Biochemist: A lone tyrosine sits on a helix at this site, among aspartates and nonpolar side chains. It belongs to a halobacterial output domain-containing protein from Halobacteria, and the sequence may be just one domain.

The target is: MGERRTDDRPASARVLDAVAAAEGVRPCEIDARLYDVVDPDALNDLFRDAESRTTLTFPFCGYIVTVHGGGEIELSSVDG

The starting nanobody is: QVQLQESGGGLVQAGGSLRLSCTYSGQITSAYIIGWFRQAPGKERETVATILLANGSTQYADAVKGRFTISRDNAKDTVYLEMNSLKPEDTAVYYCASRSILLPRDAFDNWGQGTQVTVSS

Backbone model:
Amino acid sequence: MGERRTDDRPASARVLDAVAAAEGVRPCEIDARLYDVVDPDALNDLFRDAESRTTLTFPFCGYIVTVHGGGEIELSSVDG
Amino acid sequence: QVQLQESGGGLVQAGGSLRLSCTYSGQITSAYIIGWFRQAPGKERETVATILLANGSTQYADAVKGRFTISRDNAKDTVYLEMNSLKPEDTAVYYCASRSILLPRDAFDNWGQGTQVTVSS
Repeated sequence: MGERRTDDRPASARVLDAVAAAEGVRPCEIDARLYDVVDPDALNDLFRDAESRTTLTFPFCGYIVTVHGGGEIELSSVDG
Repeated sequence: QVQLQESGGGLVQAGGSLRLSCTYSGQITSAYIIGWFRQAPGKERETVATILLANGSTQYADAVKGRFTISRDNAKDTVYLEMNSLKPEDTAVYYCASRSILLPRDAFDNWGQGTQVTVSS
């Protein structure tokens, strides 16, 4: 498990880990699907040194995913 | 929709410099990448340089590293390509294009008309 504010994992990995945990699967079972909705390299570039107020929101695996500059990944259901 | 217009092309001697401009309009956000591409006669179109509008992060093709600089002026909705130490092999039509980072990789879906750059020896 990574540390939140000091986690060295790139944003794409944090998104995969968060969604995989919510879905009860391993990140490798869904990592290819992330490429269908976002450019993971660009996502990682955007958040490498982003300020806390920076956010990006996109749908993934039935969730609305919000990536925060402070390192948080927020998930909500597409339907609710 | 995003619309893009290139300018600044022309004829220049080898070793010279040229600056291209790409002015964009429409629904463009900080989550967009603007890229410069080029296509020489009989060749496939190739990426020259890209810039992420949010933070100015850049990438360059190996052939142009150290000679070309991509930059942005978000207040003017413009991305520039400064081309120095130009060589005859840089001769091509140069295009700017945009994509959202919320699309599949390499899905540049809005393109300018192109501007000719000709480098004479």

Numbering runs sequentially along each chain, with no antibody scheme. What kind of evidence do we have?

Structural biologist: Every structure and outcome is computed, so effects on binding are plausible guesses rather than measurements. The starting nanobody, our first baseline, has no reliable placement on the target.

Biochemist: Then it has no contacts to go by. Does A54→W, in the binder's CDR2, make the predicted association less stable?

Structural biologist: Yes, less stable. The binder still finds no convincing position, so contacts cannot say why. The baseline stays.

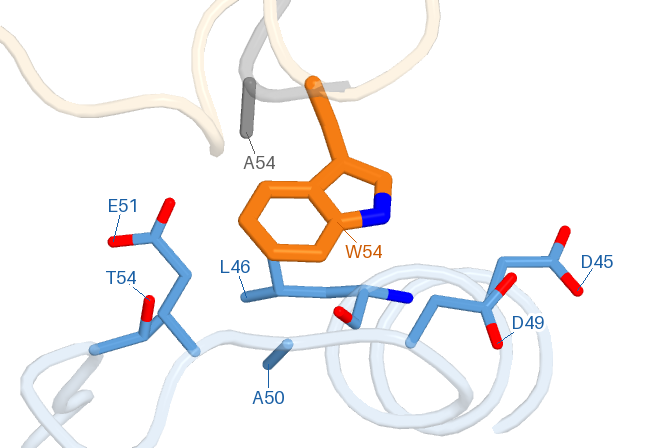
A54→W near target D45, L46 and D49, with the old side chain gray, the new one orange and target residues blue. The close-ups each come from a single predicted structure, whose polar contacts are dashed; the description keeps to bonds found in a majority of the models.

Biochemist: Should A54→V, with L102→F and L103→V in CDR3, be considered a predicted downgrade from that unplaced baseline?

Structural biologist: Yes, a downgrade. The placement remains uncertain, and no single edit can be blamed.

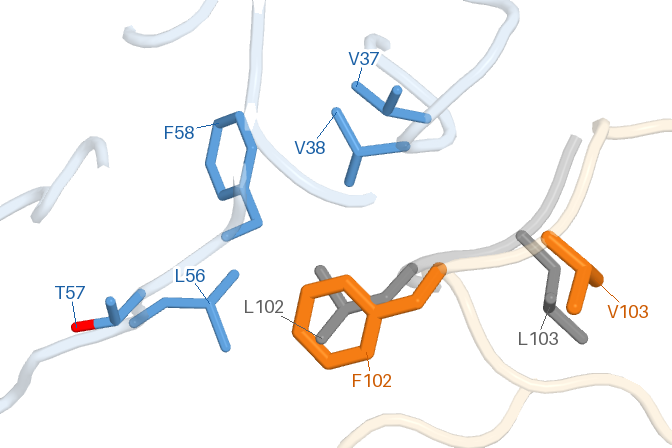
L102→F and L103→V near target V37, V38, L56 and F58.

Biochemist: True or false: A31→T in CDR1 with L102→V, again with no known contacts, would boost predicted affinity.

Structural biologist: True, it goes up, and both edits enter the baseline. A credible pose emerges, with binder T31 and V102 resting against target L56, on a strand. Their branched side chains plausibly suit that nonpolar surface, though I cannot divide the credit.

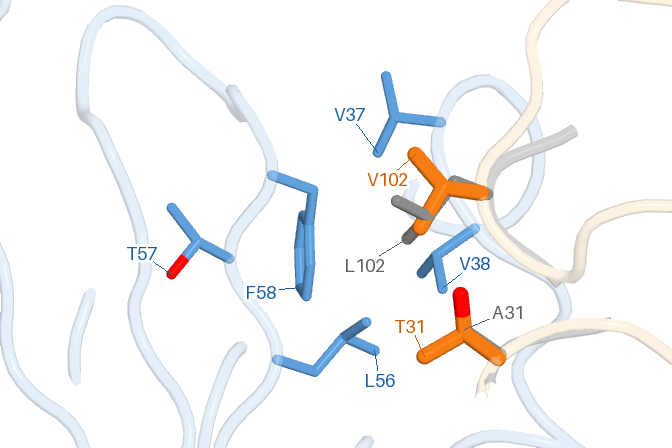
L102→V and A31→T near target V38, L56 and F58.

Biochemist: Binder A54 now grazes target L46, and binder L103 brushes target V37, V38 and D39. Do A54→P and L103→N destabilize the modelled complex?

Structural biologist: No, stability is about the same, so neither is kept. P54 settles against target L46, while N103 only skims V37. Binder L52 gains packing and N55 a hydrogen bond with target D45, and binder V102 reaches target F58. These extra contacts bring no net benefit.

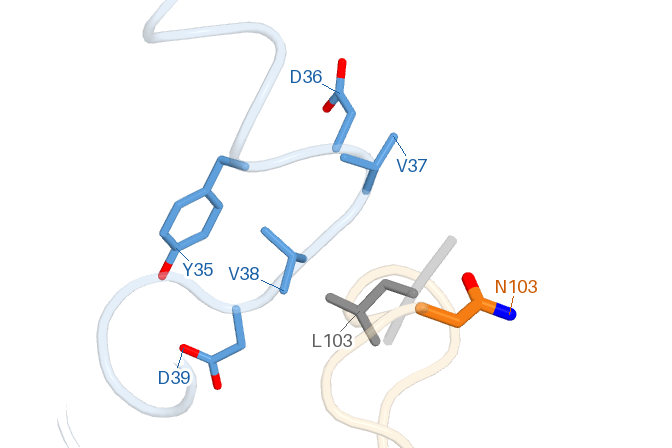
L103→N near target V37, V38 and D39.

Biochemist: Binder P104, in CDR3, lightly touches target D36. Is P104→Y expected to be a downgrade?

Structural biologist: No, essentially a lateral move, and the baseline stands. The tyrosine finds no lasting partner, while binder V102 and L103 pick up target F58 and P59. In this design, position 104 seems to contribute little.

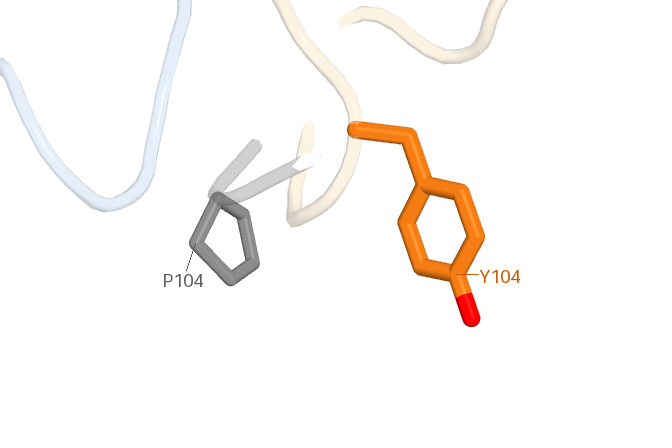
P104→Y with the old binder laid onto the new pose and no target residue close enough to draw.

Biochemist: Binder L52, in CDR2, lies against target L46. True or false: L52→D would raise predicted affinity.

Structural biologist: False; it drops sharply, and the pose becomes unreliable. Aspartate removes a nonpolar contact and probably brings negative charge too close to target D45. L52 stays.

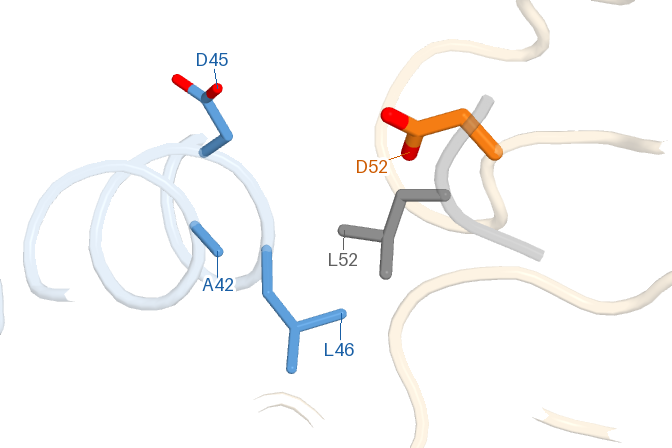
L52→D near target A42, D45 and L46.

Biochemist: Binder V102 leans on target L56. Does V102→F make the computed association less stable?

Structural biologist: No, more stable, and F102 joins the baseline. The ring spans target V38, L56 and F58, probably covering this hydrophobic patch better than valine can. Binder I101 gains target V38 and binder R105 gains target Y35, although binder T31 leaves L56.

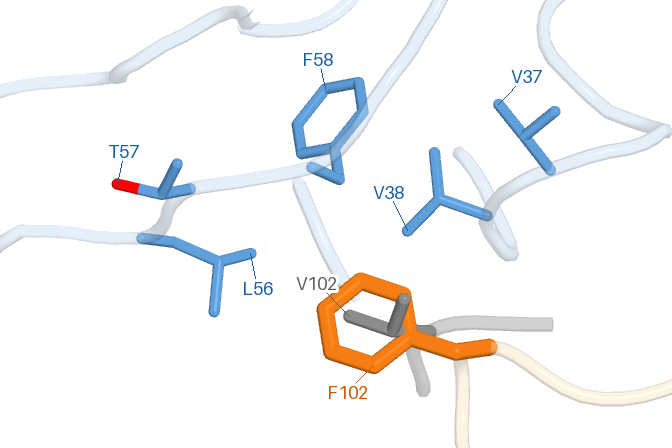
V102→F near target V38, L56 and F58.

Biochemist: With F102 covering that patch, is F102→P a predicted downgrade?

Structural biologist: Yes, a severe one, with no dependable pose left. Proline has little reach and restricts the backbone, so it may both uncover the patch and distort CDR3. F102 stays.

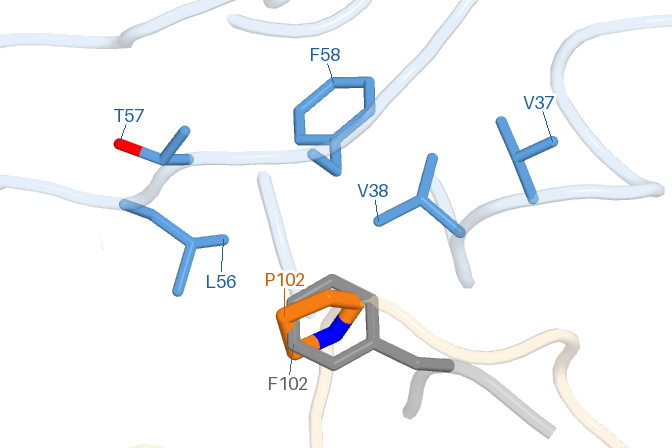
F102→P near target V38, L56 and F58.

Biochemist: Back to binder L52, against target L46. True or false: L52→W would boost modelled affinity.

Structural biologist: False; it falls steeply, the placement dissolves, and the edit is dropped. Tryptophan is probably too bulky beside this helix. Together with the aspartate result, that suggests a need for both nonpolar character and moderate size.

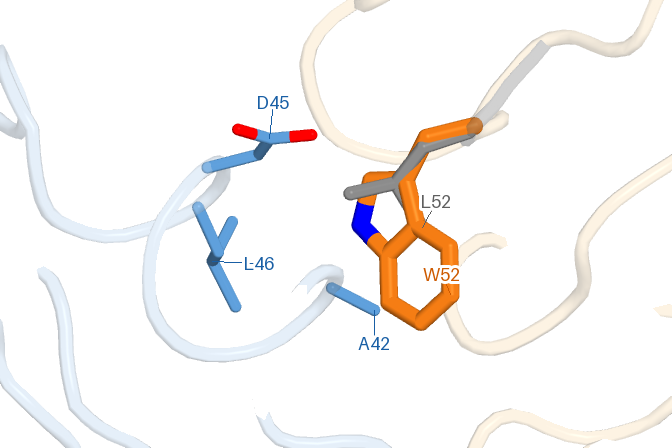
L52→W laid onto the earlier pose, near target A42, D45 and L46.

Biochemist: Binder S57, in CDR2, hydrogen-bonds to target D45. Binder I101, in CDR3, contacts target V38 and A42 and makes a backbone-to-backbone hydrogen bond with D39. Do S57→A and I101→W destabilize the predicted association?

Structural biologist: Yes, greatly, leaving no trustworthy pose. Alanine lacks the bonding hydroxyl, and tryptophan may pry the backbones apart. Either could be responsible, and neither is kept.

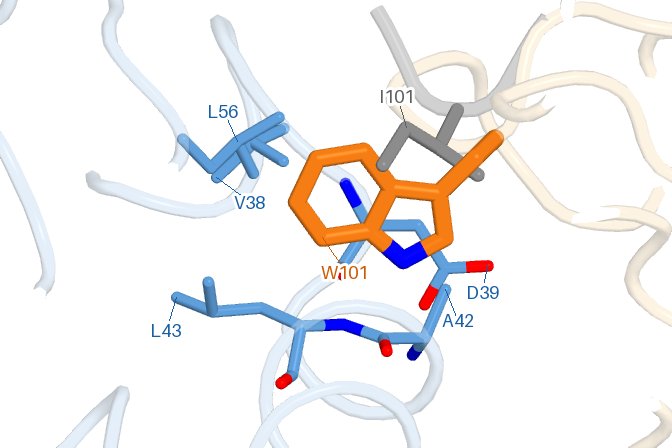
I101→W laid onto the earlier pose, near target V38, D39 and A42.

Biochemist: Binder I33, in CDR1, makes only glancing contact with target D39 and A42. Should I33→T count as a predicted downgrade?

Structural biologist: Yes, a large one, and the binder loses its defined position. Such faint contacts hardly explain that. Perhaps a nonpolar residue here supports the binder's own loops. The baseline holds.

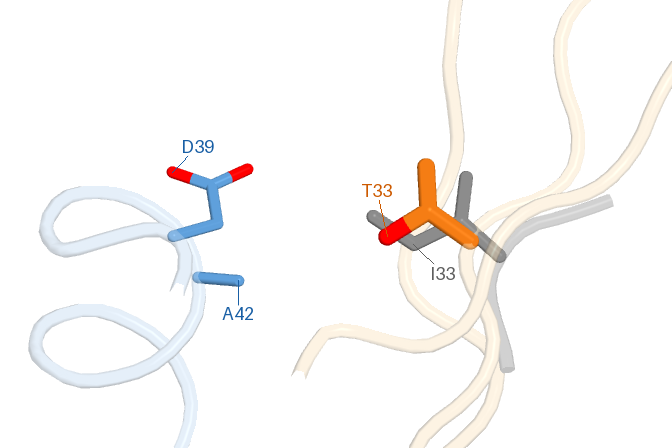
I33→T near target D39 and A42.

Biochemist: Binder A107, in CDR3, has no consistent contact with the target. True or false: A107→G would boost predicted affinity.

Structural biologist: True, it rises substantially, and G107 enters the baseline. Glycine has no target partner either, but binder P104 now nestles against target Y35, V38 and D39. Losing the methyl group may let the loop adopt a better-fitting shape.

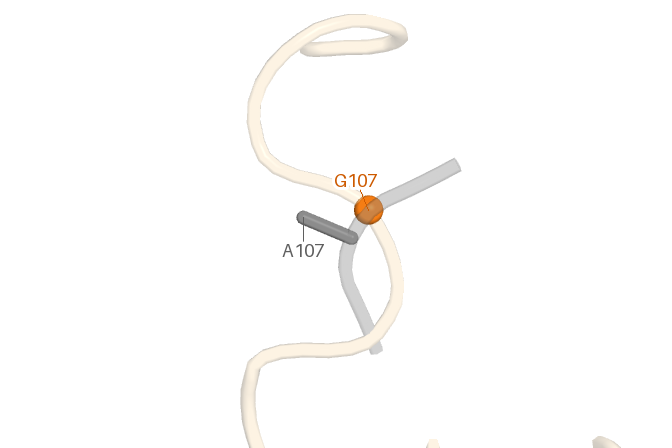
A107→G, with no target residue close enough to draw.

Biochemist: With P104 seated on those residues, does P104→I make the modelled association less stable?

Structural biologist: Yes, much less, so proline stays. Isoleucine touches the same target residues, but binder R105 comes off target Y35. Proline's ring probably sets the loop's shape, which matters now in a way it did not when tyrosine was tried.

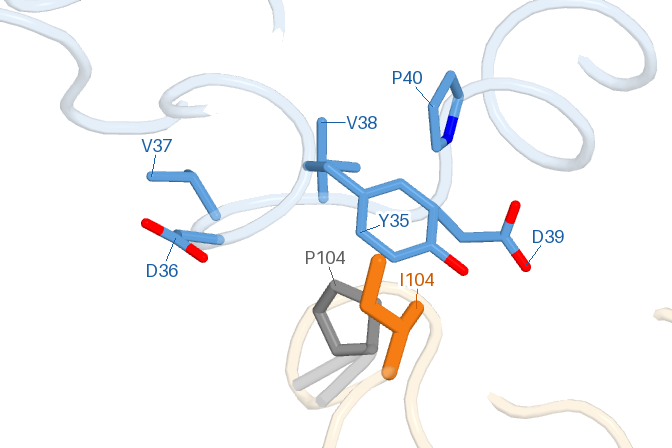
P104→I near target Y35, V38 and D39.

Biochemist: Binder N55, in CDR2, hydrogen-bonds to the backbone of target D45. Is N55→D expected to be a downgrade?

Structural biologist: Yes, a steep one, with no credible placement. Aspartate matches asparagine's size, but cannot donate that kind of bond and probably repels target D45. N55 stays.

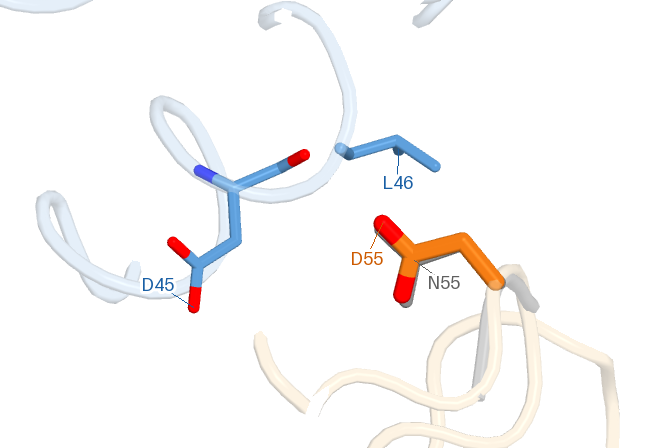
N55→D laid onto the earlier pose, near target D45 and L46.

Biochemist: Binder P104 still rests on target Y35, V38 and D39. True or false: P104→K would raise computed affinity.

Structural biologist: False; it drops heavily, and the edit is discarded. Lysine merely brushes target D36, and binder R105 loses its salt bridge to that residue. Positive charge near these aspartates apparently cannot replace proline's fit.

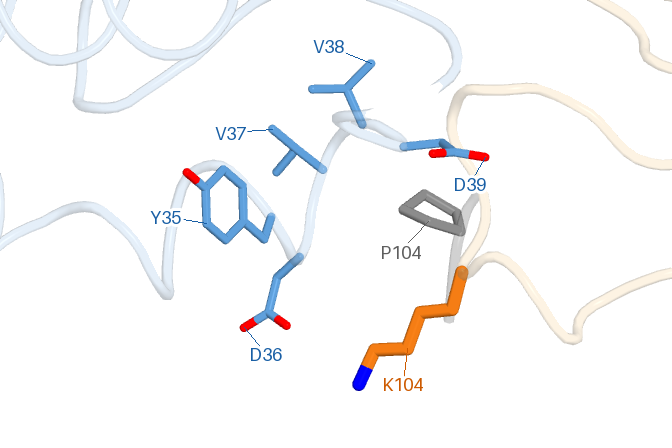
P104→K near target Y35, D36 and D39.

Biochemist: Binder I33 grazes target D39 and A42, binder F102 covers target V38, L56 and F58, and binder L103 has no stable partner. Do I33→V, F102→L and L103→R together destabilize the predicted complex?

Structural biologist: No, it becomes more stable, and all three enter the baseline. L102 keeps target V38 and L56 but not F58, binder I101 loses V38, and neither V33 nor R103 holds a contact. So contacts do not explain the gain. Arginine might complement the acidic surface from a distance, but no step isolates it.

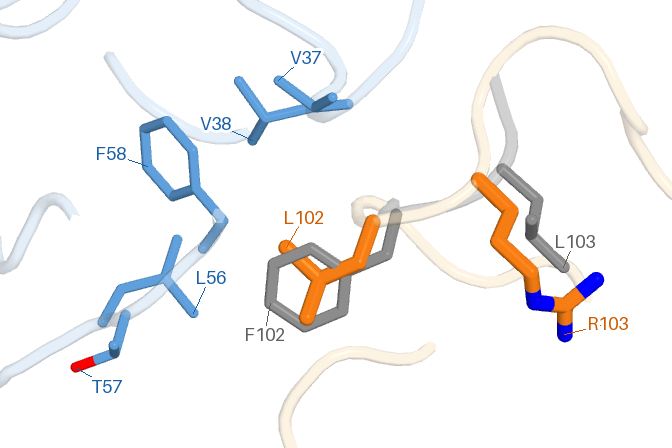
F102→L and L103→R near target V37, V38, L56 and F58.

Biochemist: Binder G107 still has no lasting target contact. Is G107→A a predicted downgrade in this setting?

Structural biologist: Yes, a large one, so glycine stays. Alanine gains no partner. Testing this position in both directions strengthens the inference that it acts through loop shape.

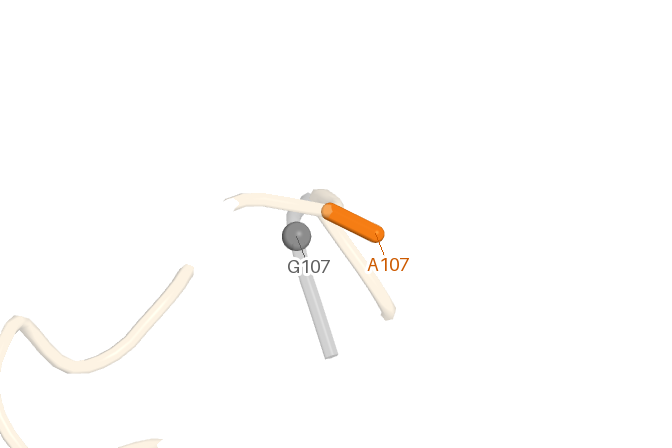
G107→A, with no target residue close enough to draw.

Biochemist: Binder T29, in CDR1, has no steady partner, while binder I101 keeps its backbone bond to target D39 and lies against A42. True or false: T29→S with I101→V would boost predicted affinity.

Structural biologist: False; it falls sharply, the pose turns uncertain, and neither edit is kept. Valine may be too short to sit well on target A42, but an indirect effect of S29 is also possible.

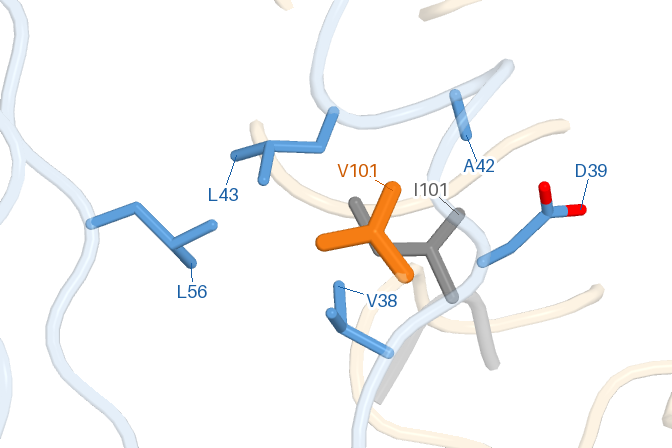
I101→V near target V38, D39 and A42.

Biochemist: Does P104→S, replacing the proline on target Y35, V38 and D39, make the modelled association less stable?

Structural biologist: Yes, far less, and the baseline stands. Serine hydrogen-bonds to the backbone of target Y35 and touches D39, but loses V38, and binder R105 slips off Y35. As with isoleucine and lysine, replacing proline seems to unsettle the neighboring arginine.

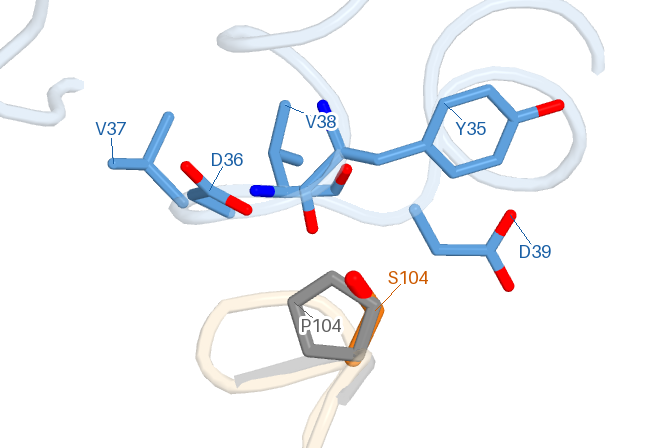
P104→S near target Y35, V38 and D39.

Biochemist: Which design comes out best overall?

Structural biologist: The one carrying A31→T, I33→V, L103→R and A107→G, with position 102 back at leucine. It is predicted to bind far better than the start, with a confidently modelled interface.

Its sequence is: QVQLQESGGGLVQAGGSLRLSCTYSGQITSTYVIGWFRQAPGKERETVATILLANGSTQYADAVKGRFTISRDNAKDTVYLEMNSLKPEDTAVYYCASRSILRPRDGFDNWGQGTQVTVSS

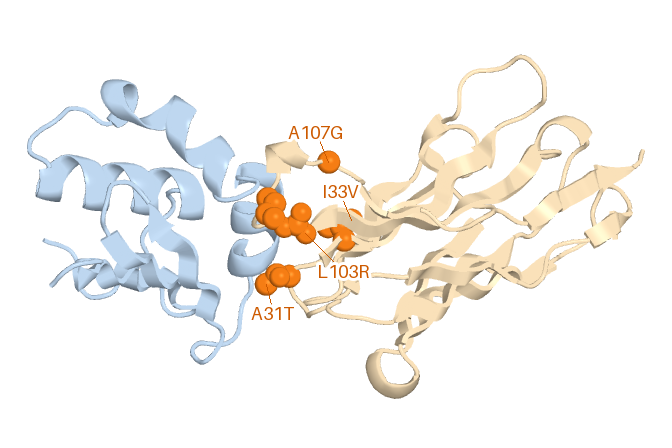
The final complex, with the target pale blue, the binder pale orange and side chains that differ from the start as orange spheres.

Biochemist: What does this target want from a binder, then?

Structural biologist: The predictions favor nonpolar packing bordered by partners for its aspartates. In CDR3, binder I101 rests on target A42 and bonds backbone to backbone with D39. Position 102 suits leucine or phenylalanine against target V38 and L56, and P104 fits against target Y35, V38 and D39. Binder R99 forms a salt bridge with target D39, and binder R105 forms one with D36 while lying against Y35, though neither arginine is tested by an edit.

In CDR2, the favored residues are leucine at 52 and neutral polar ones at 55 and 57. In the final model, binder N55 rests on target L46 and binder S57 hydrogen-bonds to target D45.

None of the four retained edits ends up in steady contact with the target, so support for the loops seems to matter too, especially glycine at 107 and probably a nonpolar residue at 33. The predictions argue against acidic residues at binder positions 52 and 55, tryptophan at 52, proline at 102, threonine at 33, and replacing P104 once it is seated on the target.